Student: How does a binder grip a mostly helical surface where acidic and basic side chains lie among amides and small hydrophobic groups? The target is a DUF305 domain-containing protein from Pseudomonadota, and the binder is a nanobody.

Target: MKKLMTFITLSAVAVSNYAQANEQPHQAHMNMPMSTDSAMQQELMQGMNQMNQDMMAAAQYKDPDVAFAAGMLPHHIGAVKMAEVELKYGKDPEMRKLAEDIINAQQAEIEQMQKWLKAHNKKASRSLHPR

Starting nanobody: QVQLVESGGGLVQAGGSLRLSCAASGFTFSLRYMWWYRQAPGKEREWVAAIRYDGGATWYADSVKGRFTISRDNAKNTVYLQMNSLKPEDTAVYYCNVGGRNSGGKTEKYWGQGTQVTVSA

Computed backbone of the complex, before any changes:
Amino acid sequence: MKKLMTFITLSAVAVSNYAQANEQPHQAHMNMPMSTDSAMQQELMQGMNQMNQDMMAAAQYKDPDVAFAAGMLPHHIGAVKMAEVELKYGKDPEMRKLAEDIINAQQAEIEQMQKWLKAHNKKASRSLHPR
Amino acid sequence: QVQLVESGGGLVQAGGSLRLSCAASGFTFSLRYMWWYRQAPGKEREWVAAIRYDGGATWYADSVKGRFTISRDNAKNTVYLQMNSLKPEDTAVYYCNVGGRNSGGKTEKYWGQGTQVTVSA
Repeated sequence: MKKLMTFITLSAVAVSNYAQANEQPHQAHMNMPMSTDSAMQQELMQGMNQMNQDMMAAAQYKDPDVAFAAGMLPHHIGAVKMAEVELKYGKDPEMRKLAEDIINAQQAEIEQMQKWLKAHNKKASRSLHPR
Repeated sequence: QVQLVESGGGLVQAGGSLRLSCAASGFTFSLRYMWWYRQAPGKEREWVAAIRYDGGATWYADSVKGRFTISRDNAKNTVYLQMNSLKPEDTAVYYCNVGGRNSGGKTEKYWGQGTQVTVSA
């Protein structure tokens, strides 16, 4: 528990730096902030932000099977994204091997959840659905 | 049953080029990452390149960056390895593979028979 909380807290610090950089726009597609983070750190944070956003949306489904699949799918996609960042920037053979294994193991589960969600879209009911 | 068949290997002088192909069947090719490995005589099999299921991202070992290009054609269920500026150190049997889970829930890799690449000085 404490180790997981420490890891999450470190990620929150990086998010704070990202917010601070938003006050220096330099480019035409610009609302991308300047950051003290490396390209690797920025890619990790972008993936984690997308994952968190999609997982929070899944919590609005009333059907527990839908909520599970809709939340677990972006969690797996986020894990694969982190492994891809390791393949791009990482140097350590053990961690690169682990990243490969994560990609291979989780891709089949992503496929399964995508197919299940497509087949069961009629069960989806959210607090944002107007009817 | 997964089948992977590599082709396109051969003998080439240093500085030359080869294009390897890997024809795949027995799984949903367009949903899987594909990988190239190589094994030189007396050495462990080593990773060379990877490509995402949609072809939109690629990864390379440091020893081949800038010289090798992995690509895929999902309509033909085929992955390719374009090898330029070949060196004697690239001499190896080249394998494609796909990873996944077997029916028992265990992680498993499936390999082709390989294709020999020999680069002479």

Tutor: Polar groups give up water on binding, so they need new partners, while hydrophobic ones need a close fit. Every structure and outcome here is computed, and none is measured. Numbering runs sequentially along each chain, and the starting nanobody is our first parent sequence.

Student: Were the binder to carry T107S, how would it fare against the parent sequence?

Tutor: Likely far worse. Thr107 in CDR3 only grazes the target's Ala105, yet removing its methyl group leaves no reliable pose. So light a contact doesn't explain the loss.

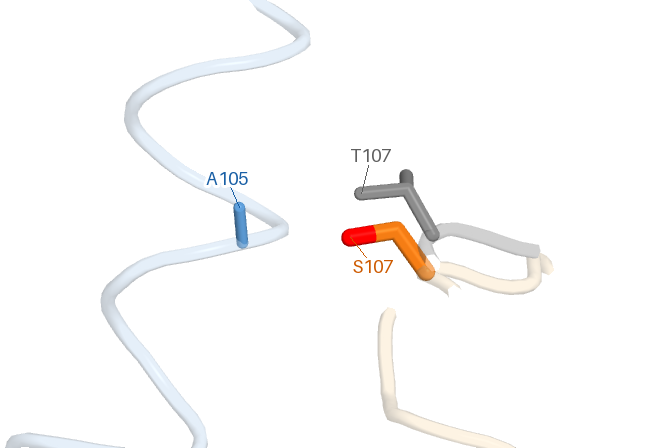
T107S near target Ala105, with the old side chain gray, the new one orange and target residues blue. In every panel, a dashed line is a polar contact in that particular model; some don't hold up in repeat predictions, and the text doesn't count them.

Student: With L31R, is binding tightened or loosened?

Tutor: Loosened, the prediction says. Leu31 in CDR1 rests against the target's Glu111. Arginine might seem a natural partner for that acid, but the variant has no trustworthy placement in which to find such a pairing.

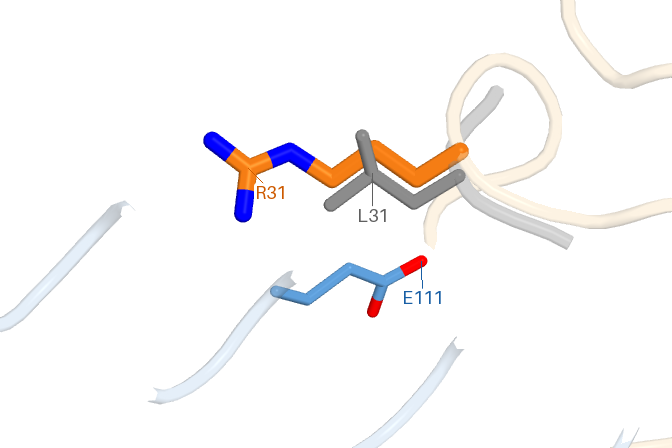
L31R beside target Glu111.

Student: Does R101S enhance binding?

Tutor: No, it greatly reduces predicted binding. Arg101 in CDR3 forms a salt bridge with the target's Glu109. Serine has neither the charge nor the reach, which may be why the pose becomes uncertain.

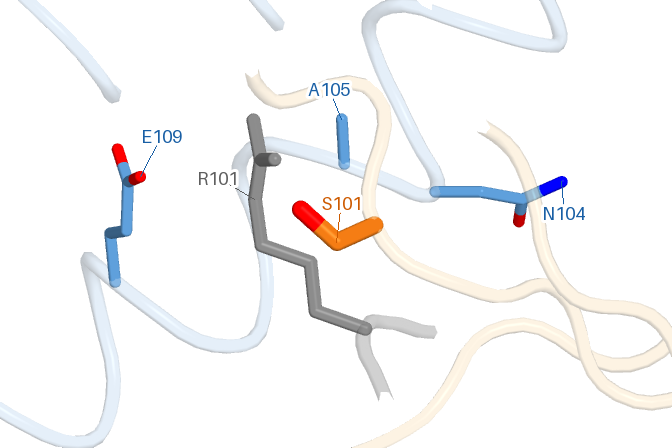
R101S laid onto the parent's pose, with target Asn104, Ala105 and Glu109.

Student: Do Y33F, Y53A and T107F together make the binder stick better?

Tutor: No, they are expected to make binding worse. Tyr33 in CDR1 hydrogen-bonds to the target's Glu84 and lies against its Ile103 and Gln107, while Tyr53 in CDR2 also leans on Gln107. The variant removes a hydroxyl and a ring there and adds bulk in CDR3. No dependable pose emerges, and the blame can't be divided.

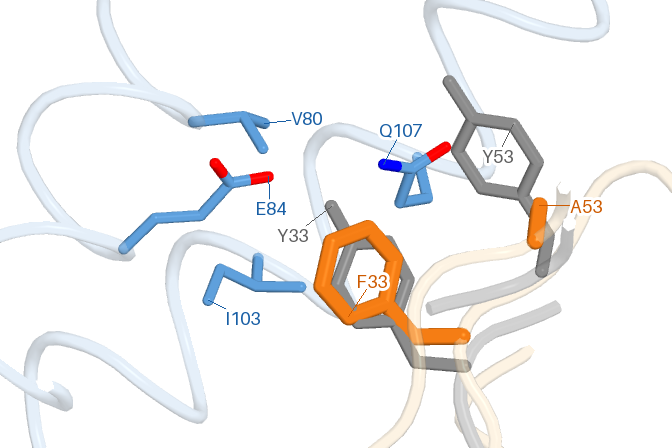
Y33F and Y53A with target Val80, Glu84, Ile103 and Gln107.

Student: Tell me whether L31V, Y33L and G99D leave binding better or worse.

Tutor: Far worse, as modelled, with no settled pose. Both CDR1 side chains shrink, and leucine can't supply Tyr33's hydrogen bond. Gly99 in CDR3, which brushes the target's Asn104, gains a negative charge near an acidic stretch. Any of these could contribute.

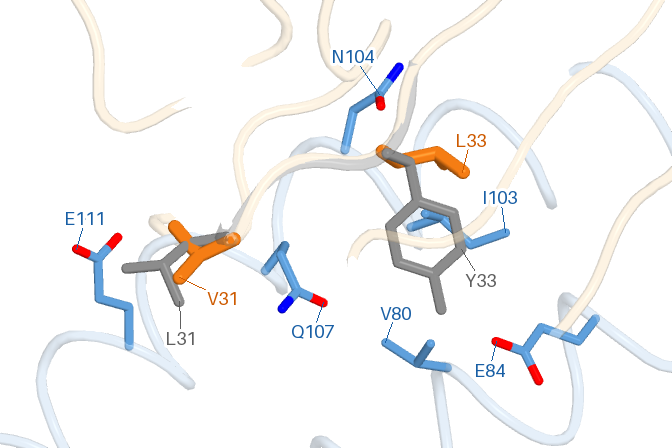
Y33L and L31V laid onto the parent's pose, with target residues including Glu84, Ile103 and Glu111.

Student: Does R52H weaken or strengthen the association?

Tutor: It is predicted to weaken it greatly, and the placement turns doubtful. Arg52 in CDR2 only just reaches the target's Glu84. Histidine is shorter and mostly neutral, so a favorable attraction may be lost.

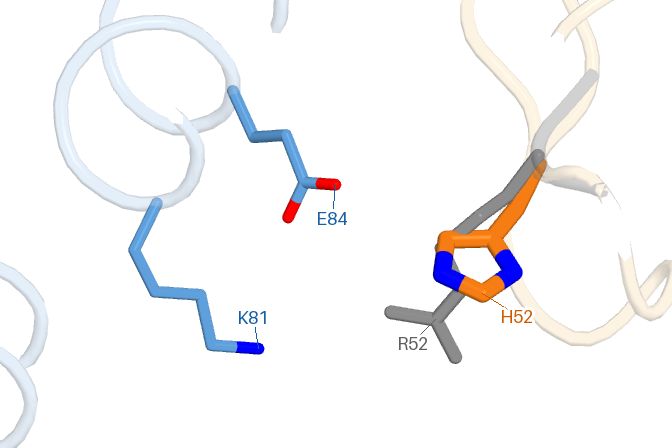
R52H laid onto the parent's pose, with target Lys81 and Glu84.

Student: How would a binder with R32L compare?

Tutor: Likely far worse. Arg32 in CDR1 makes a salt bridge to the target's Glu111, which leucine cannot do. With no clear pose for the variant, I can only infer that this charge pair helps anchor the loop. The parent sequence is still the starting one.

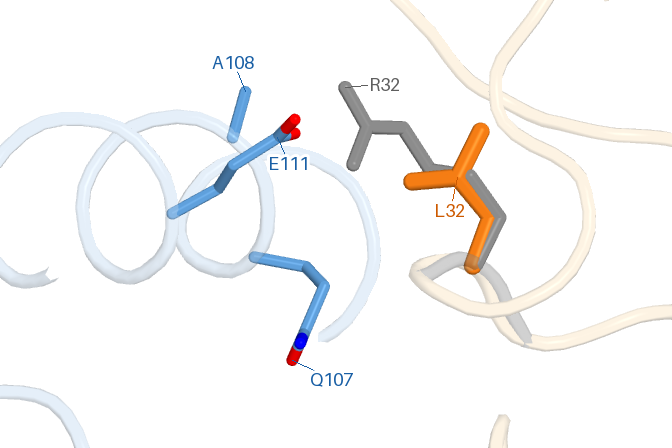
R32L laid onto the parent's pose, with target Gln107, Ala108 and Glu111.

Student: Does N97T tighten or loosen binding?

Tutor: It tightens it, going by the model. Asn97, at the base of CDR3, has no steady target contact, whereas threonine lightly touches the target's Glu100. The binder's Lys109 also no longer sits close to the like-charged target Lys97. Threonine suits a beta strand and may settle the loop, easing that repulsion. N97T joins the parent sequence.

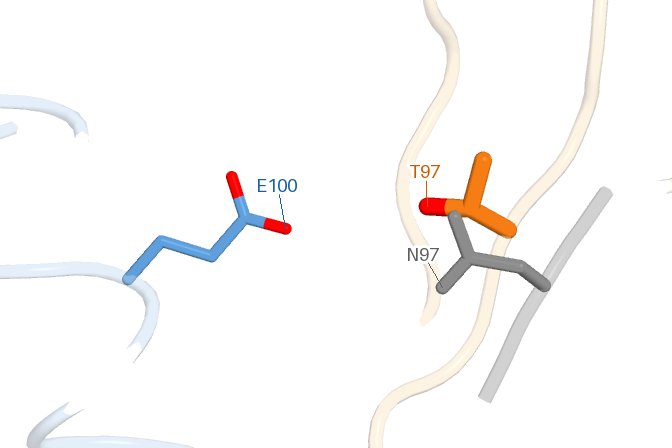
N97T near target Glu100.

Student: Does the Y53K variant enhance binding?

Tutor: Yes, predicted binding improves greatly. Tyrosine simply rests on the target's Gln107, but lysine hydrogen-bonds to it, and the neighboring binder Arg52 now forms a salt bridge with target Glu84. A flexible, positive donor seems to suit this polar patch. The binder's Arg101 loses its bridge to Glu109, so that pair is apparently dispensable here. Y53K is carried forward.

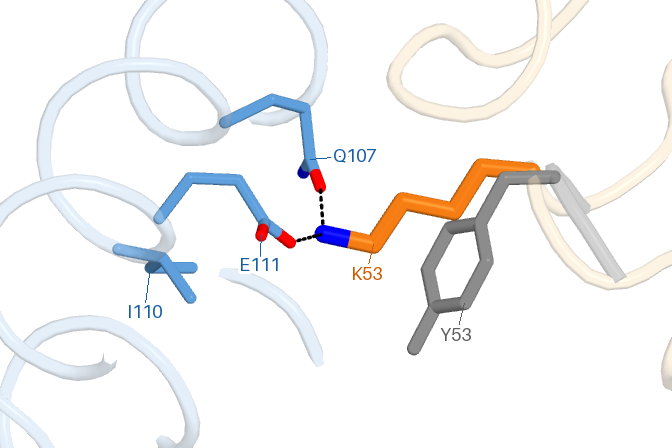
Y53K with target Gln107, Ile110 and Glu111.

Student: Do L31R, G100V and T107S together make it stick better?

Tutor: Yes, they improve computed binding, and all three enter the parent sequence. Arg31 lies against the target's Glu111 as leucine did, without a salt bridge. Ser107 sits more firmly on target Ala105 than threonine did, and the binder's Arg101 shifts from Ala105 to Ala108. Val100 has no steady contact, where glycine grazed target Asn104, so it may act through loop shape.

L31R and T107S each hurt alone in the starting sequence, so context evidently matters. No single mutation can take the credit.

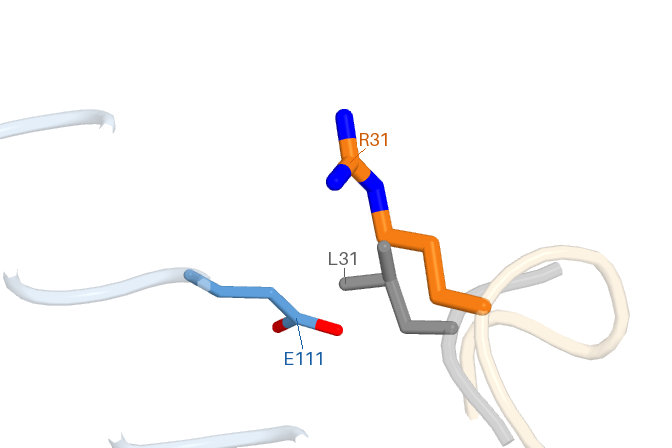
L31R beside target Glu111.

Student: Do R31S, Y33W and S107A leave binding better or worse?

Tutor: Much worse, by prediction. Ser31 hardly reaches the target's Glu111 and Gln107. Trp33 still touches target Glu84 and Ile103 but loses tyrosine's hydrogen bond to Glu84. Gln107 loses its contacts with binder residues 32 and 33, and its hydrogen bond to Lys53 becomes simple packing. Ala107 keeps the contact with target Ala105. That makes the CDR1 mutations the likelier cause, though none is isolated.

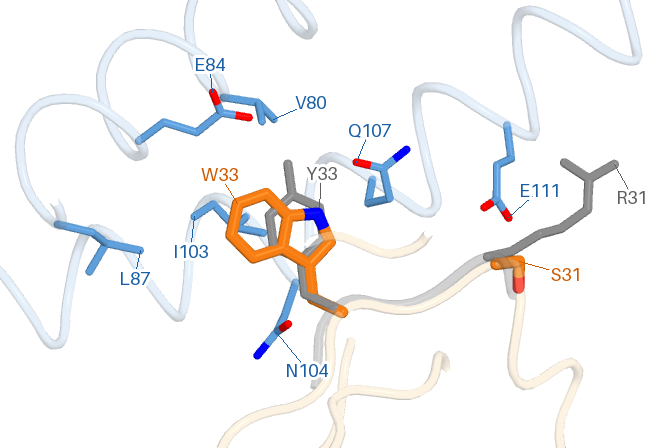
Y33W and R31S with target residues including Glu84, Ile103, Gln107 and Glu111.

Student: Does Y33F alone weaken or strengthen the association?

Tutor: It weakens it in the model. Phenylalanine keeps the ring's contacts with the target's Glu84, Ile103 and Gln107, and only the hydrogen bond to Glu84 disappears. That points to the hydroxyl, and fits the poorer showing of every variant that replaces Tyr33.

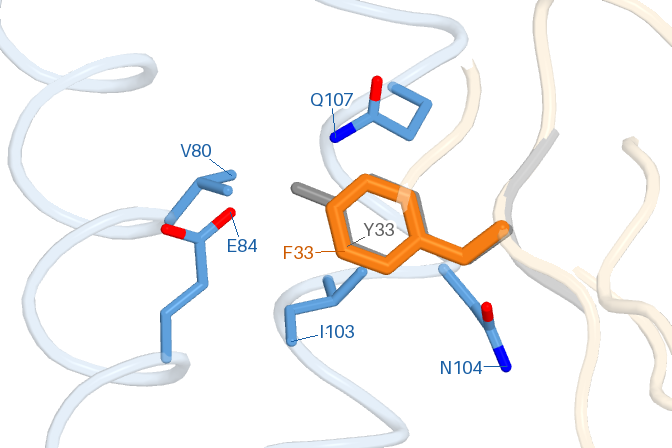
Y33F with target Val80, Glu84, Ile103, Asn104 and Gln107.

Student: Were the binder to carry K109Y, how would it fare?

Tutor: Likely worse. Lys109 in CDR3 forms a salt bridge with the target's Glu100. Tyrosine instead hydrogen-bonds to target Asp101 and lies against it and Asn104, while the binder's Arg32, Tyr33 and Ser107 each lose a packing contact. The new contacts apparently don't repay those losses.

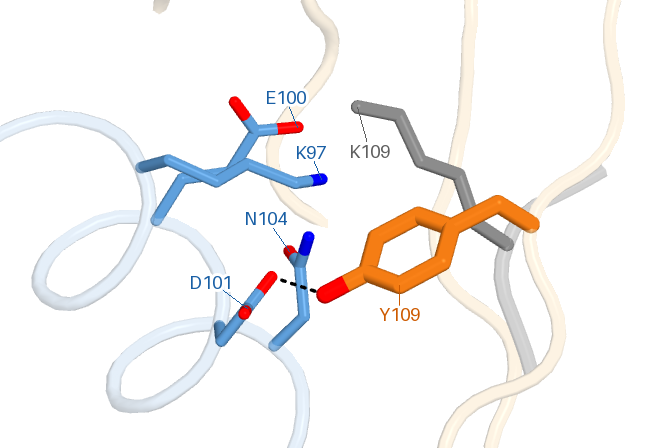
K109Y with target Lys97, Glu100, Asp101 and Asn104.

Student: With S107R, is binding tightened or loosened?

Tutor: Loosened, by the look of the prediction. Arginine sits on the target's Ala105 just as serine does and finds no acidic partner. The contacts don't explain the decline, though a long, unpaired side chain may be a burden here.

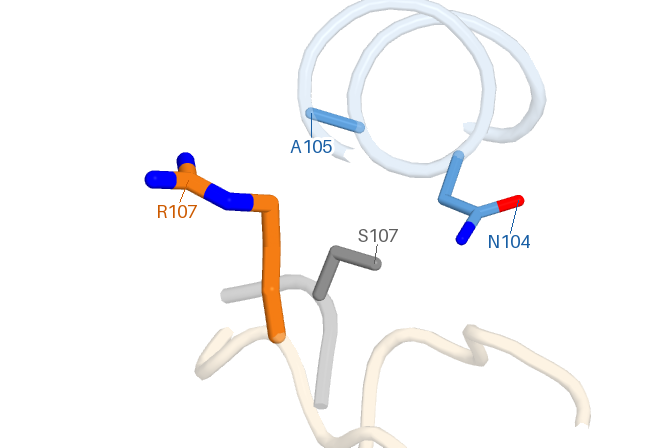
S107R with target Asn104 and Ala105.

Student: Do R32P, R52P and G99L enhance binding?

Tutor: No, expected binding falls sharply, and no convincing pose remains. The prolines remove the arginines that bridge to the target's Glu111 and Glu84, and could distort both loops. Leucine adds bulk where glycine skims target Asn104. Their separate effects are unknown.

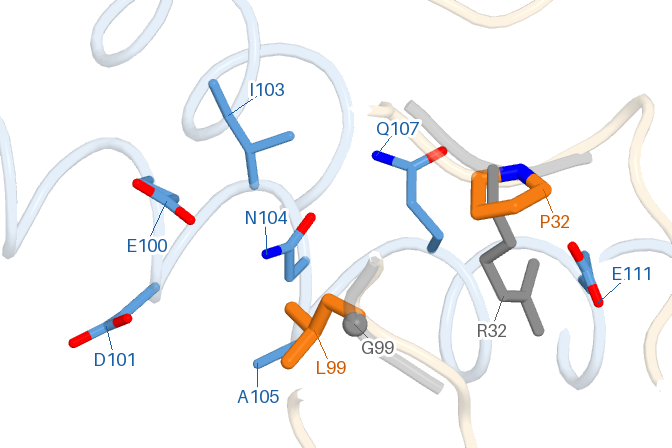
R32P and G99L laid onto the parent's pose, with target residues including Asn104, Gln107 and Glu111.

Student: Does W35T make the binder stick better?

Tutor: No, it makes predicted binding far worse. Trp35, at the end of CDR1, spans the target's Leu87, Glu100, Ile103 and Asn104, and hydrogen-bonds to Asn104. Threonine reaches only Glu100, albeit with a hydrogen bond. The binder's Trp47 picks up contact with Leu87, while Arg32 loses its packing on target Gln107. A small polar group probably can't replace the indole's cover over this hydrophobic patch.

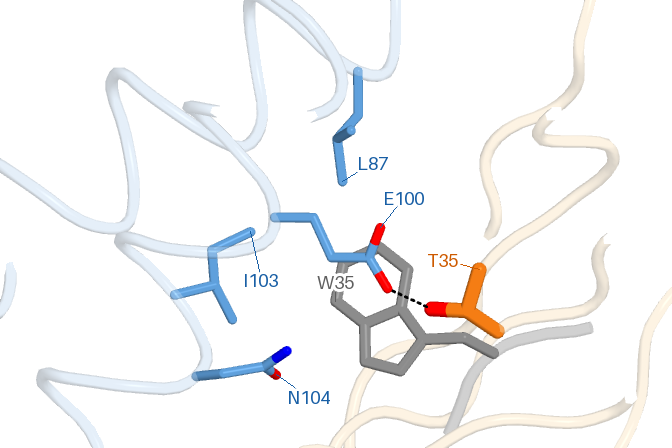
W35T with target Leu87, Glu100, Ile103 and Asn104.

Student: Which design comes out best overall?

Tutor: The one carrying L31R, Y53K, N97T, G100V and T107S. It has a confidently modelled interface and is predicted to bind far better than the start.

Final nanobody: QVQLVESGGGLVQAGGSLRLSCAASGFTFSRRYMWWYRQAPGKEREWVAAIRKDGGATWYADSVKGRFTISRDNAKNTVYLQMNSLKPEDTAVYYCTVGVRNSGGKSEKYWGQGTQVTVSA

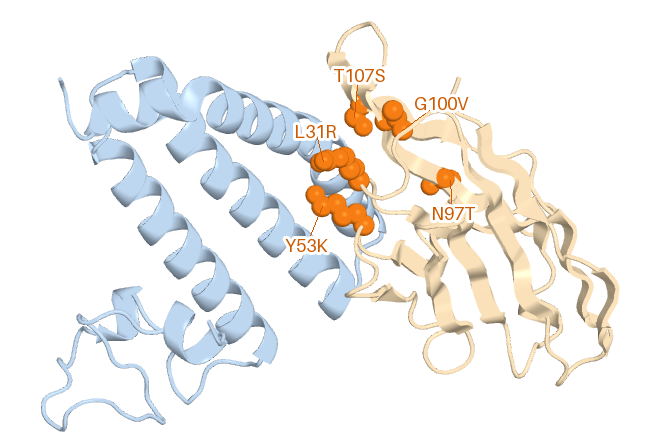
The whole final complex, with the target pale blue, the binder pale orange and side chains that differ from the start as orange spheres.

Student: So what does this target want from a binder?

Tutor: The predictions favor an aromatic center ringed by positive charges. The binder's Trp35 covers target Leu87 and Ile103, and Tyr33 offers its hydroxyl to target Glu84. Binder Arg32, Arg52 and Lys109 pair with target Glu111, Glu84 and Glu100, respectively, while Lys53 donates a hydrogen bond to target Gln107. In CDR3, the models favor Thr97 and retain Arg101, which ends up hydrogen-bonded to target Gln112. The binder's Tyr37, Trp47, Trp59 and Asp62 also make contacts, but no variant tests them.

The predictions argue against shrinking Trp35, dropping Tyr33's hydroxyl or neutralizing those positive side chains. Extra charge isn't automatically useful, as arginine at binder position 107 shows, and Arg31, Val100 and Ser107 are supported only as a set.